The target is a tetratricopeptide repeat protein from Methanoregula sp.

Target sequence: MTQIIKNGGIPLEAQYMYHHALYLSMLGRKEEALNDFQRAIVIAPRFCEALNAMGNCLDELERYDEAVRKFDKLIEIDPNHTEARIKRETILKKISFSGKAPADPVKRHRIS

Starting minibinder sequence: MSIAEEVREYLKELLERAENGDGDELAKVFDELAQLHNKYSGYFDEESKRLYLEIVNVFRDAIQ

Co-folded model of the target and the binder:
Amino acid sequence: MTQIIKNGGIPLEAQYMYHHALYLSMLGRKEEALNDFQRAIVIAPRFCEALNAMGNCLDELERYDEAVRKFDKLIEIDPNHTEARIKRETILKKISFSGKAPADPVKRHRIS
Amino acid sequence: MSIAEEVREYLKELLERAENGDGDELAKVFDELAQLHNKYSGYFDEESKRLYLEIVNVFRDAIQ
Repeated sequence: MTQIIKNGGIPLEAQYMYHHALYLSMLGRKEEALNDFQRAIVIAPRFCEALNAMGNCLDELERYDEAVRKFDKLIEIDPNHTEARIKRETILKKISFSGKAPADPVKRHRIS
Repeated sequence: MSIAEEVREYLKELLERAENGDGDELAKVFDELAQLHNKYSGYFDEESKRLYLEIVNVFRDAIQ
């Protein structure tokens, strides 16, 4: 990879992997889309659009712990990202109702 | 003209720009493609999905 095209500082290869993942997701090929999203994030760890899309894809696959981690990273990068905050909270509620325990310290403290 | 037809025509324009442009133009095309997907992916018919992939493949080839 020799060219980095500045579009918010995201390398061209990461943008390609992100768009290819979106295409696969449109076809319903969610696991393959996740592989390409992950490659995009490896190249550009702060690629907020890829983190958001990957979190949504993981949520659809009911891989809730992984989805929360992607939204946590996104919120770390952009604390004002409203959609990610809402998605994270929604998923945490799904985990509580499903009996799966996330790695969320606030949610792990029980008060009775 | 329907939204689906407008989306398809815009994708045709994006493909032309991707095929004829340099790296700076290609980056602009990808940004516009992302915005189009985020707002209008529900209007992508089969031709629009095919055009989308063609644009993505131009990027793959340019990275080599």

The structures and outcomes here are all computed rather than measured, so read every effect on binding as a prediction.

## Mutant 1: D31S and A34F

Q: In the binder's second helix, D31 grazes target N7 and A34 grazes target H19. What do D31S and A34F do together?

A: The pair is computed to be unfavorable, so the starting design stays. S31 has no lasting partner, and although F34 reaches target Y18 and E49, binder Y52 stops packing against target H19. The new ring may disturb the fit around that histidine, but either substitution could be responsible.

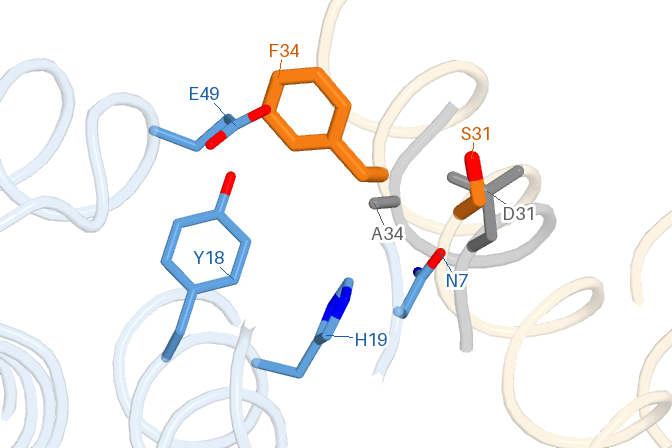
D31S and A34F near target N7, Y18, H19 and E49, with old side chains in gray, new ones in orange and target residues in blue. Each close-up shows one of several predicted models, with close polar atoms joined by dashes; the text counts only contacts that most of the models share.

## Mutant 2: A34S and V56F

Q: Binder A34 lightly touches target H19, while V56, in helix 3, nestles against target Y16, H19 and H20. How does A34S with V56F fare?

A: This mutant is predicted to be strongly deleterious, and it cannot be placed reliably on the target. A plausible cause is that phenylalanine is too large for the space valine fills, though the pair does not isolate that effect.

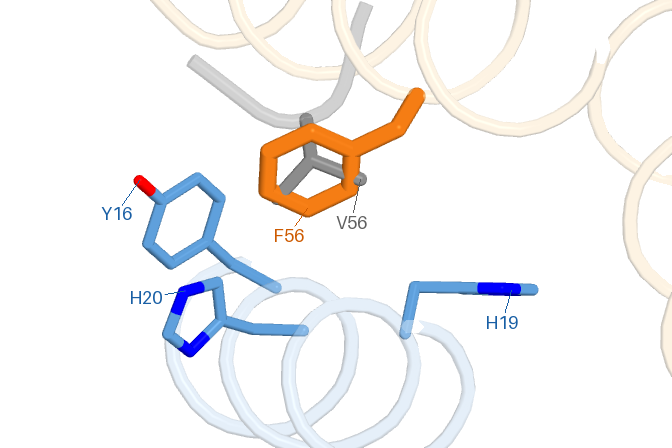
V56F beside target Y16, H19 and H20.

## Mutant 3: A27N and R60F

Q: Binder A27, in helix 2, rests on target I5, and R60, in helix 3, lies against target Y16. What comes of A27N and R60F?

A: Together they are computed to be unfavorable. F60 still meets Y16, but N27 gives up the packing on I5 and only brushes target I4 and K6. The cost could come from losing that small hydrophobic contact, from trading a flexible arginine for a rigid ring, or from both.

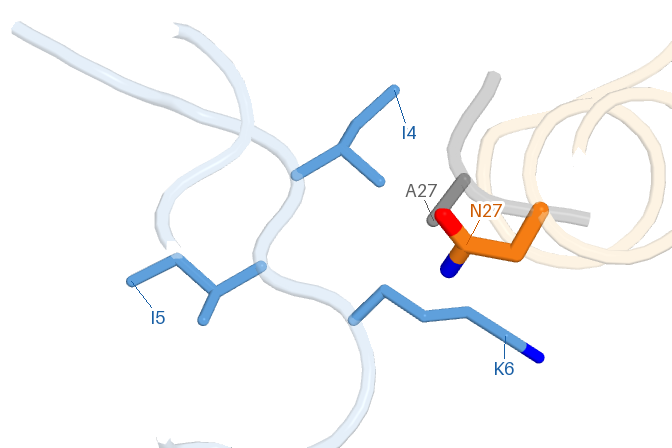
A27N with target I4, I5 and K6.

## Mutant 4: A27S and F30M

Q: Binder A27 sits on target I5. One turn along, F30 presses against target Q15, Y16 and H19 and makes a backbone hydrogen bond to H19. What is the effect of A27S plus F30M?

A: The combination is predicted to be strongly beneficial, and it becomes the best design so far. S27 skims target I5 and N7, M30 packs against H19, and binder F59 gains contact with Q15. Meanwhile, binder L33 and Y52 lose their packing on H19, and V56 loses its packing on target H20.

The gain is evidently not a matter of touching more of the target. Flexible methionine may let the helices settle more comfortably than a stiff ring does, but serine could contribute too. Both substitutions carry forward.

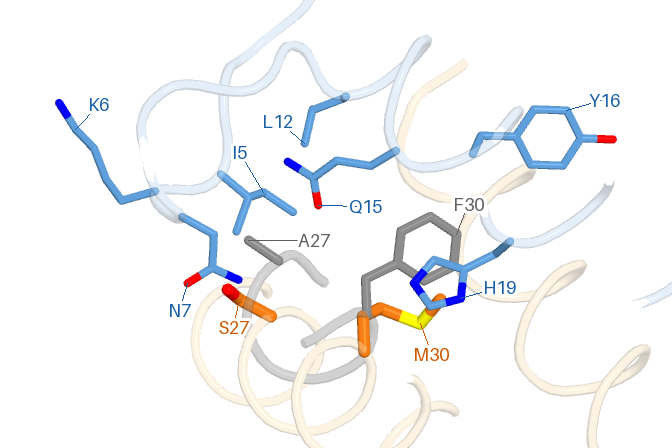
F30M and A27S among target I5, N7, L12, Q15, Y16 and H19.

## Mutant 5: G23E

Q: Binder G23, in helix 2, makes only glancing contact with target I5. Does G23E change anything?

A: It is predicted to be neutral and is not kept. Glutamate touches I5 just as faintly, so the added charge seems to find no partner.

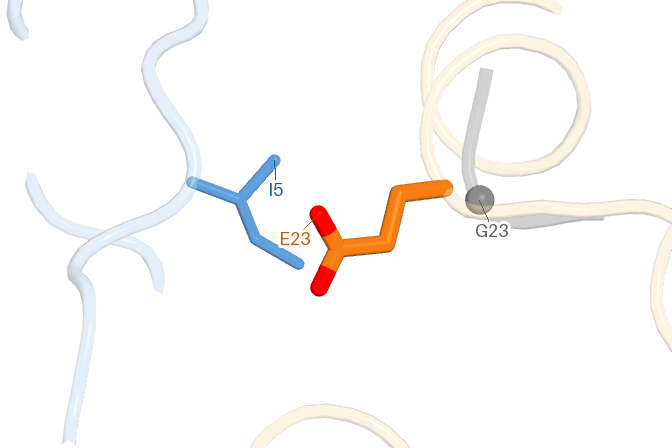
G23E next to target I5.

## Mutant 6: L33Y

Q: In the best design so far, L33 of helix 2 just reaches target H19. What happens with L33Y?

A: The substitution is computed to be highly unfavorable, and no dependable binding pose emerges. Tyrosine's long, polar-tipped ring may crowd the interface or upset the packing between the binder's own helices. Light contact with the target does not necessarily mean there is room to spare.

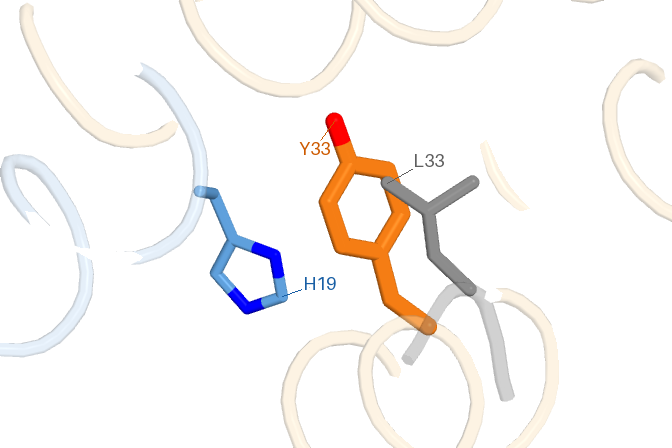
L33Y alongside target H19.

## Mutant 7: M30N and K49Y

Q: Binder M30 leans on target H19, and K49, in helix 3, brushes target Y23, M26 and L27. How do M30N and K49Y compare with the best design so far?

A: They are predicted to be strongly deleterious, leaving no trustworthy model of the complex. Replacing methionine with a shorter, polar asparagine probably removes useful hydrophobic packing, although the bulky tyrosine at 49 may share the blame.

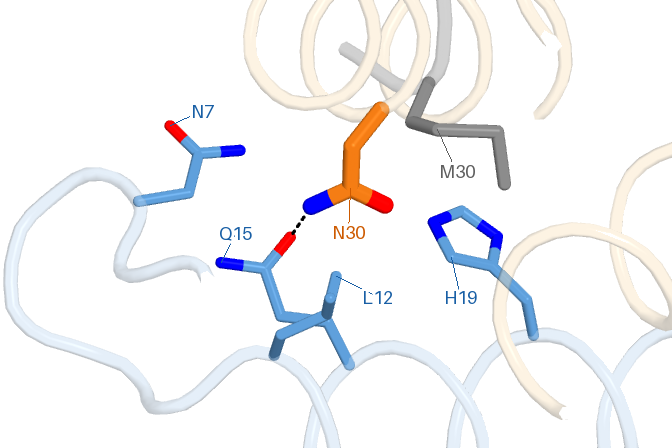
M30N with target N7, L12, Q15 and H19.

## Mutant 8: L33N and F59Y

Q: Binder L33 grazes target H19, while F59, in helix 3, covers target L12, Q15 and Y16. What follows from L33N with F59Y?

A: This pair is computed to be highly unfavorable. Y59 keeps the ring's contacts and adds a hydrogen bond to the backbone of L12, and binder V56 regains target H20, but N33 has no stable contact with the target. Position 33 may need a hydrophobic side chain, or the new hydroxyl may cost more to bury than its bond repays.

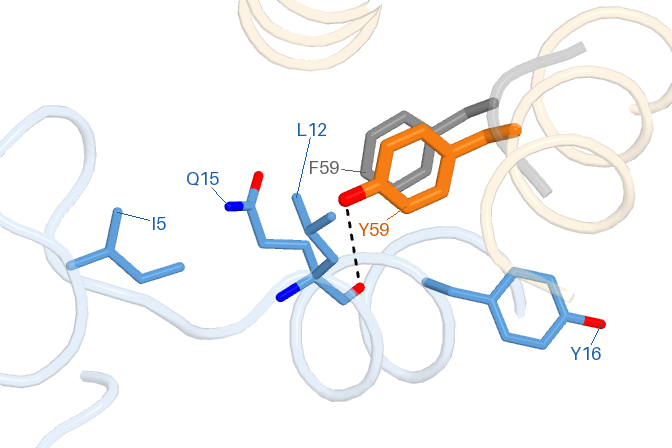
F59Y near target I5, L12, Q15 and Y16.

## Mutant 9: N38R

Q: Binder N38, in helix 2, is just within reach of target E83. What does N38R do?

A: The change is predicted to be neutral, so asparagine stays. R38 does form a salt bridge with E83. Such pairs often yield little when water can satisfy both charges, which may be the case here.

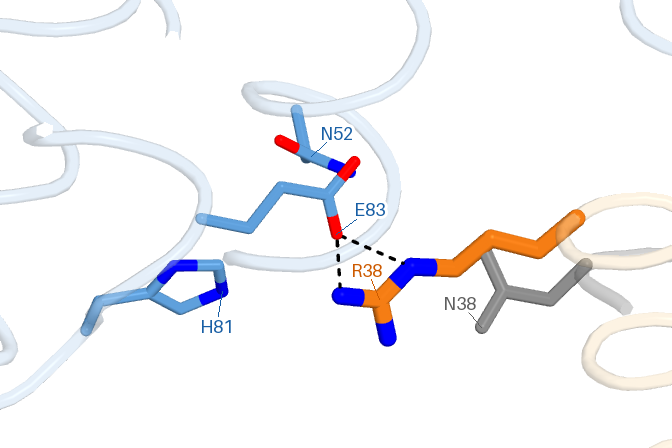
N38R with target N52, H81 and E83.

## Mutant 10: Y52K and L53F

Q: In binder helix 3, Y52 hydrogen-bonds to target H19 and lies against target Y23 and M26. Its neighbor L53 also rests on Y23. How do Y52K and L53F fare?

A: The mutant is computed to be strongly unfavorable, and its position on the target is uncertain. Lysine cannot reproduce tyrosine's flat ring or its hydroxyl, which is a likely explanation, though added bulk at 53 could also matter.

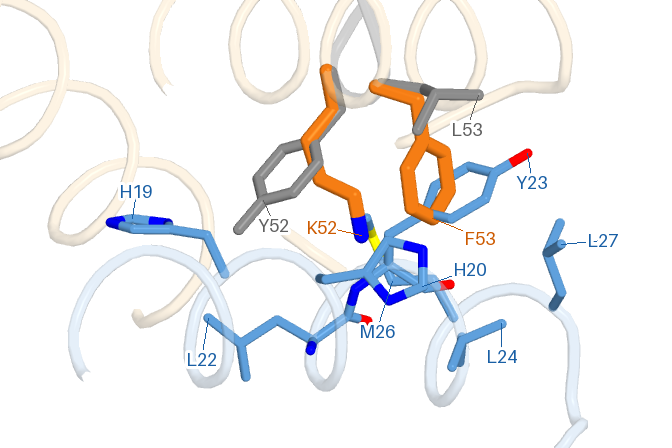
Y52K and L53F laid onto the earlier design's pose, with target residues including H19, Y23 and M26.

## Mutant 11: L33I and A34G

Q: Binder L33 and A34 each make slight contact with target H19. What about L33I together with A34G?

A: These substitutions are predicted to be neutral, and neither is adopted. I33 packs against H19, while G34 still only skims it. Set beside the tyrosine and asparagine mutants, this suggests that position 33 suits an aliphatic side chain of about leucine's size.

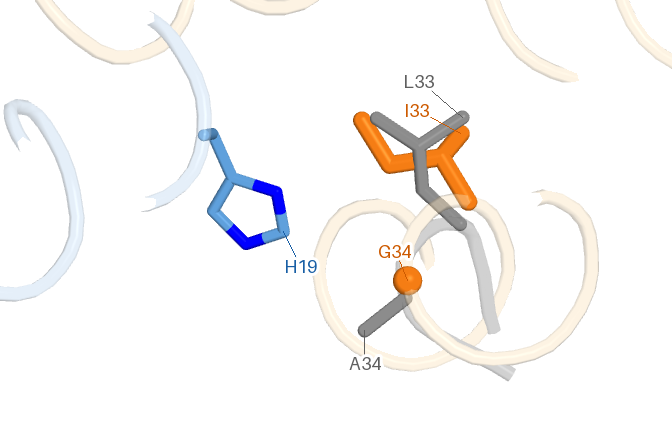
L33I and A34G beside target H19.

## Mutant 12: N38K and R60P

Q: Binder N38 brushes target E83, and R60 lies along target Y16. What is the result of N38K plus R60P?

A: The result is predicted to be severely deleterious. K38 makes a salt bridge with E83 and P60 still meets Y16, so the contacts do not explain it. Proline is the likelier culprit, because it lacks the backbone NH needed for helical hydrogen bonding and could destabilize helix 3.

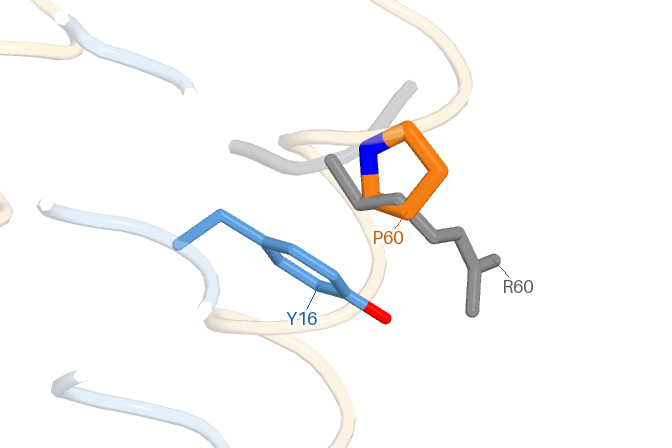
R60P next to target Y16.

## Mutant 13: A34S

Q: Binder A34 sits at the fringe of target H19. What does A34S do alone?

A: By itself it is predicted to be neutral, and alanine is retained. S34 gains a hydrogen bond to H19, perhaps merely replacing one with water. This points to V56F as the trouble in mutant 2, although that mutant was built on the starting design.

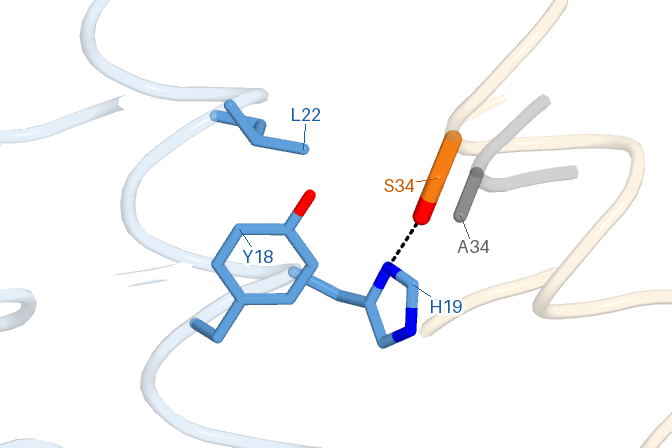
A34S with target Y18, H19 and L22.

## Mutant 14: L53G

Q: Binder L53 packs against target Y23. What happens when L53G removes the side chain?

A: The substitution is computed to be favorable, and it joins A27S and F30M in the best design so far. G53 hardly reaches Y23, but contacts change farther away. Binder M30 gains packing on target L12 and Q15 and a backbone hydrogen bond to target H19, while binder F59 lets go of L12 and Q15.

Glycine usually weakens a helix, so something presumably offsets that cost. Removing the leucine may let the binder reseat itself with M30 better engaged.

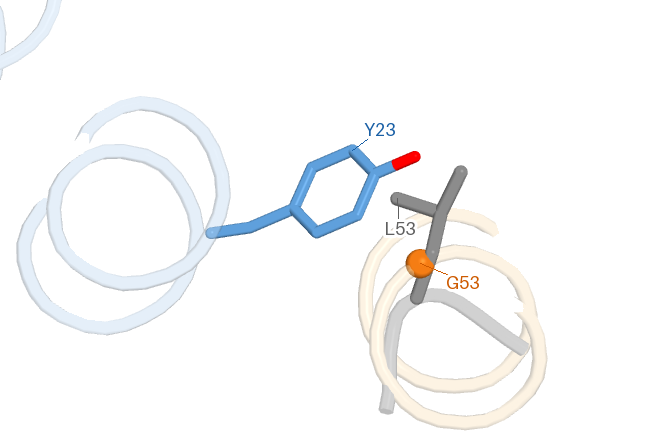
L53G beside target Y23.

## Mutant 15: K49I

Q: Binder K49 now rests against target M26. How does K49I fare?

A: It is predicted to be neutral, so lysine remains. I49 contacts both M26 and target Y23. The hydrocarbon stem of lysine may already supply most of the useful packing here.

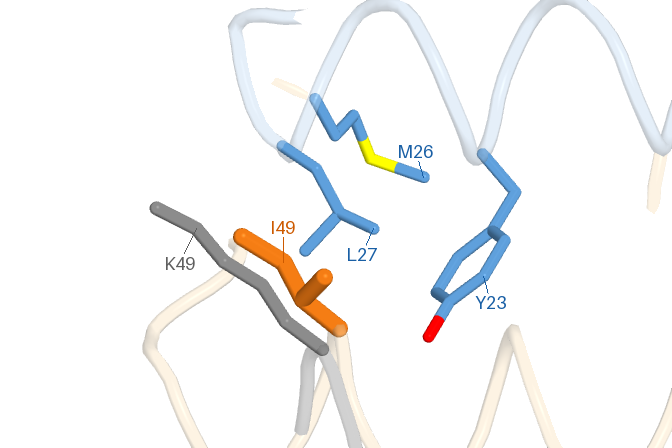
K49I with target Y23, M26 and L27.

## Mutant 16: F59Y

Q: In the best design so far, F59 lies against target Y16 and H19. What does F59Y do on its own?

A: Adding the hydroxyl is predicted to be deleterious. Y59 keeps both partners and also packs against and hydrogen-bonds to target Q15, but the binder shifts. Its L26 picks up target I4, while M30 loses target L12 and Q15 and the backbone bond to H19. Those are the contacts that arrived with L53G, which suggests that positions 30 and 59 compete for the same patch.

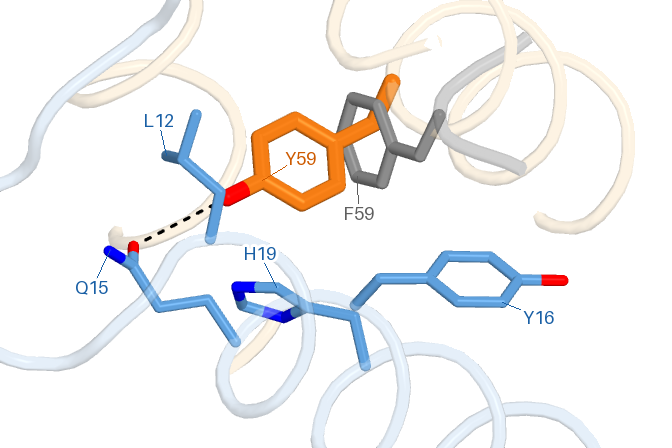
F59Y among target L12, Q15, Y16 and H19.

## Mutant 17: A34G

Q: Binder A34 lightly touches target Y18 and H19. Does A34G make a difference?

A: Losing the methyl group is predicted to be neutral, and the change is set aside. G34 keeps a faint contact with H19. Alanine, serine and glycine behave alike here, so a small residue seems to be enough.

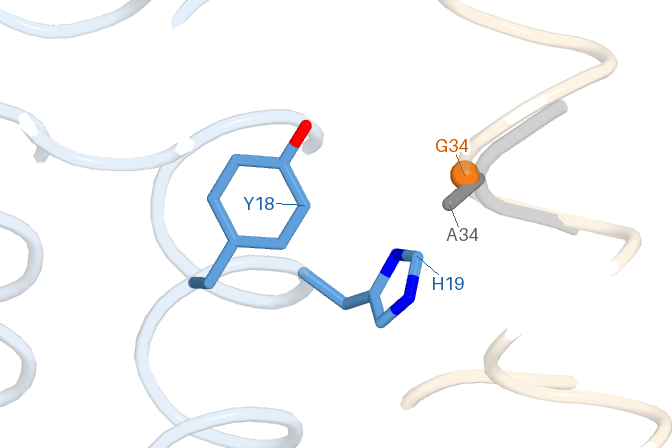
A34G near target Y18 and H19.

## Mutant 18: Y52K

Q: Binder Y52 still hydrogen-bonds to target H19 and packs against target Y23 and M26. What is the effect of Y52K alone?

A: It is computed to be highly unfavorable, with no reliable pose for the complex. This substitution is sufficient for a large loss, so it could account for mutant 10 without help from L53F. Tyrosine probably matters because it offers a broad packing surface and a well-placed hydrogen bond at once.

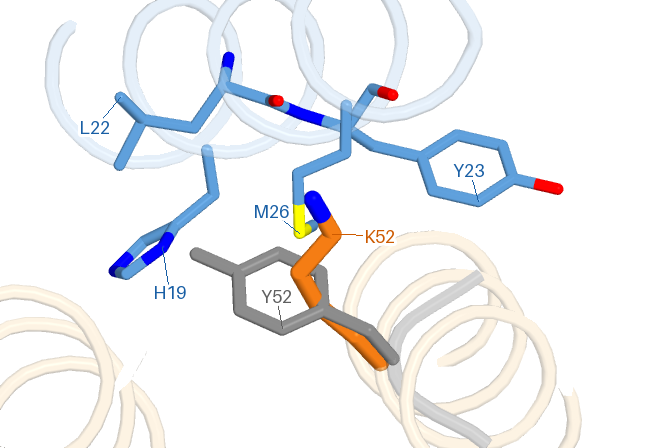
Y52K laid onto the earlier design's pose, with target H19, L22, Y23 and M26.

## Mutant 19: D24E

Q: Binder D24, in helix 2, has no consistent contact with the target. What comes of D24E?

A: The swap is predicted to be neutral and is not carried forward. E24 keeps the same charge and likewise finds no partner, which probably explains why little changes.

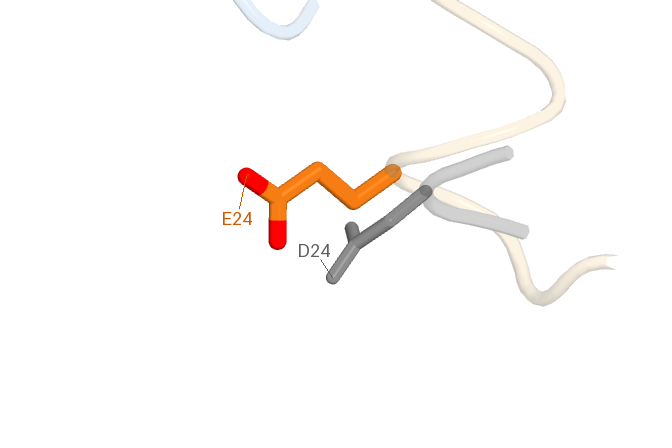
D24E on the binder, with no target residue close enough to be drawn.

## The final design

The best design overall is mutant 14, which carries A27S, F30M and L53G. Relative to the start, this set is computed to be strongly favorable, and the interface is modeled with confidence.

Final sequence: MSIAEEVREYLKELLERAENGDGDELSKVMDELAQLHNKYSGYFDEESKRLYGEIVNVFRDAIQ

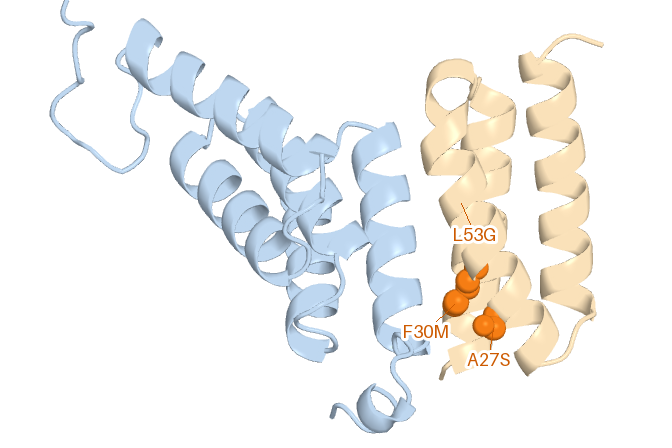
The whole final complex, with the target in pale blue, the binder in pale orange and the side chains that differ from the start as orange spheres.

## What this target wants

The predictions favor a largely hydrophobic binder face laid along the target's helical surface from L12 to M26, centered on Y16 and H19. On binder helix 3, the clearest preference is for tyrosine at 52, bonding to target H19 and packing against Y23 and M26. Binder position 56 appears to suit a compact valine, and 59 does better with phenylalanine than tyrosine. Binder R60 and I63 help cover target Y16, while glycine is preferred to leucine at 53.

On binder helix 2, the models favor methionine at 30, introduced together with serine at 27, along with leucine or isoleucine at 33 and a small residue at 34. Binder H37 and the loop residue F44 help enclose target M26, though no substitution tests them.

The predictions argue against lysine at binder position 52 and tyrosine at 33. With less certainty, since these came in pairs, they also discourage large rings at 34 or 56, asparagine at 30 or 33, and proline at 60. Extra hydrogen bonds from 34 or 59 and salt bridges to target E83 bring no computed gain, so the fit of the central side chains appears to matter more than added polar contacts.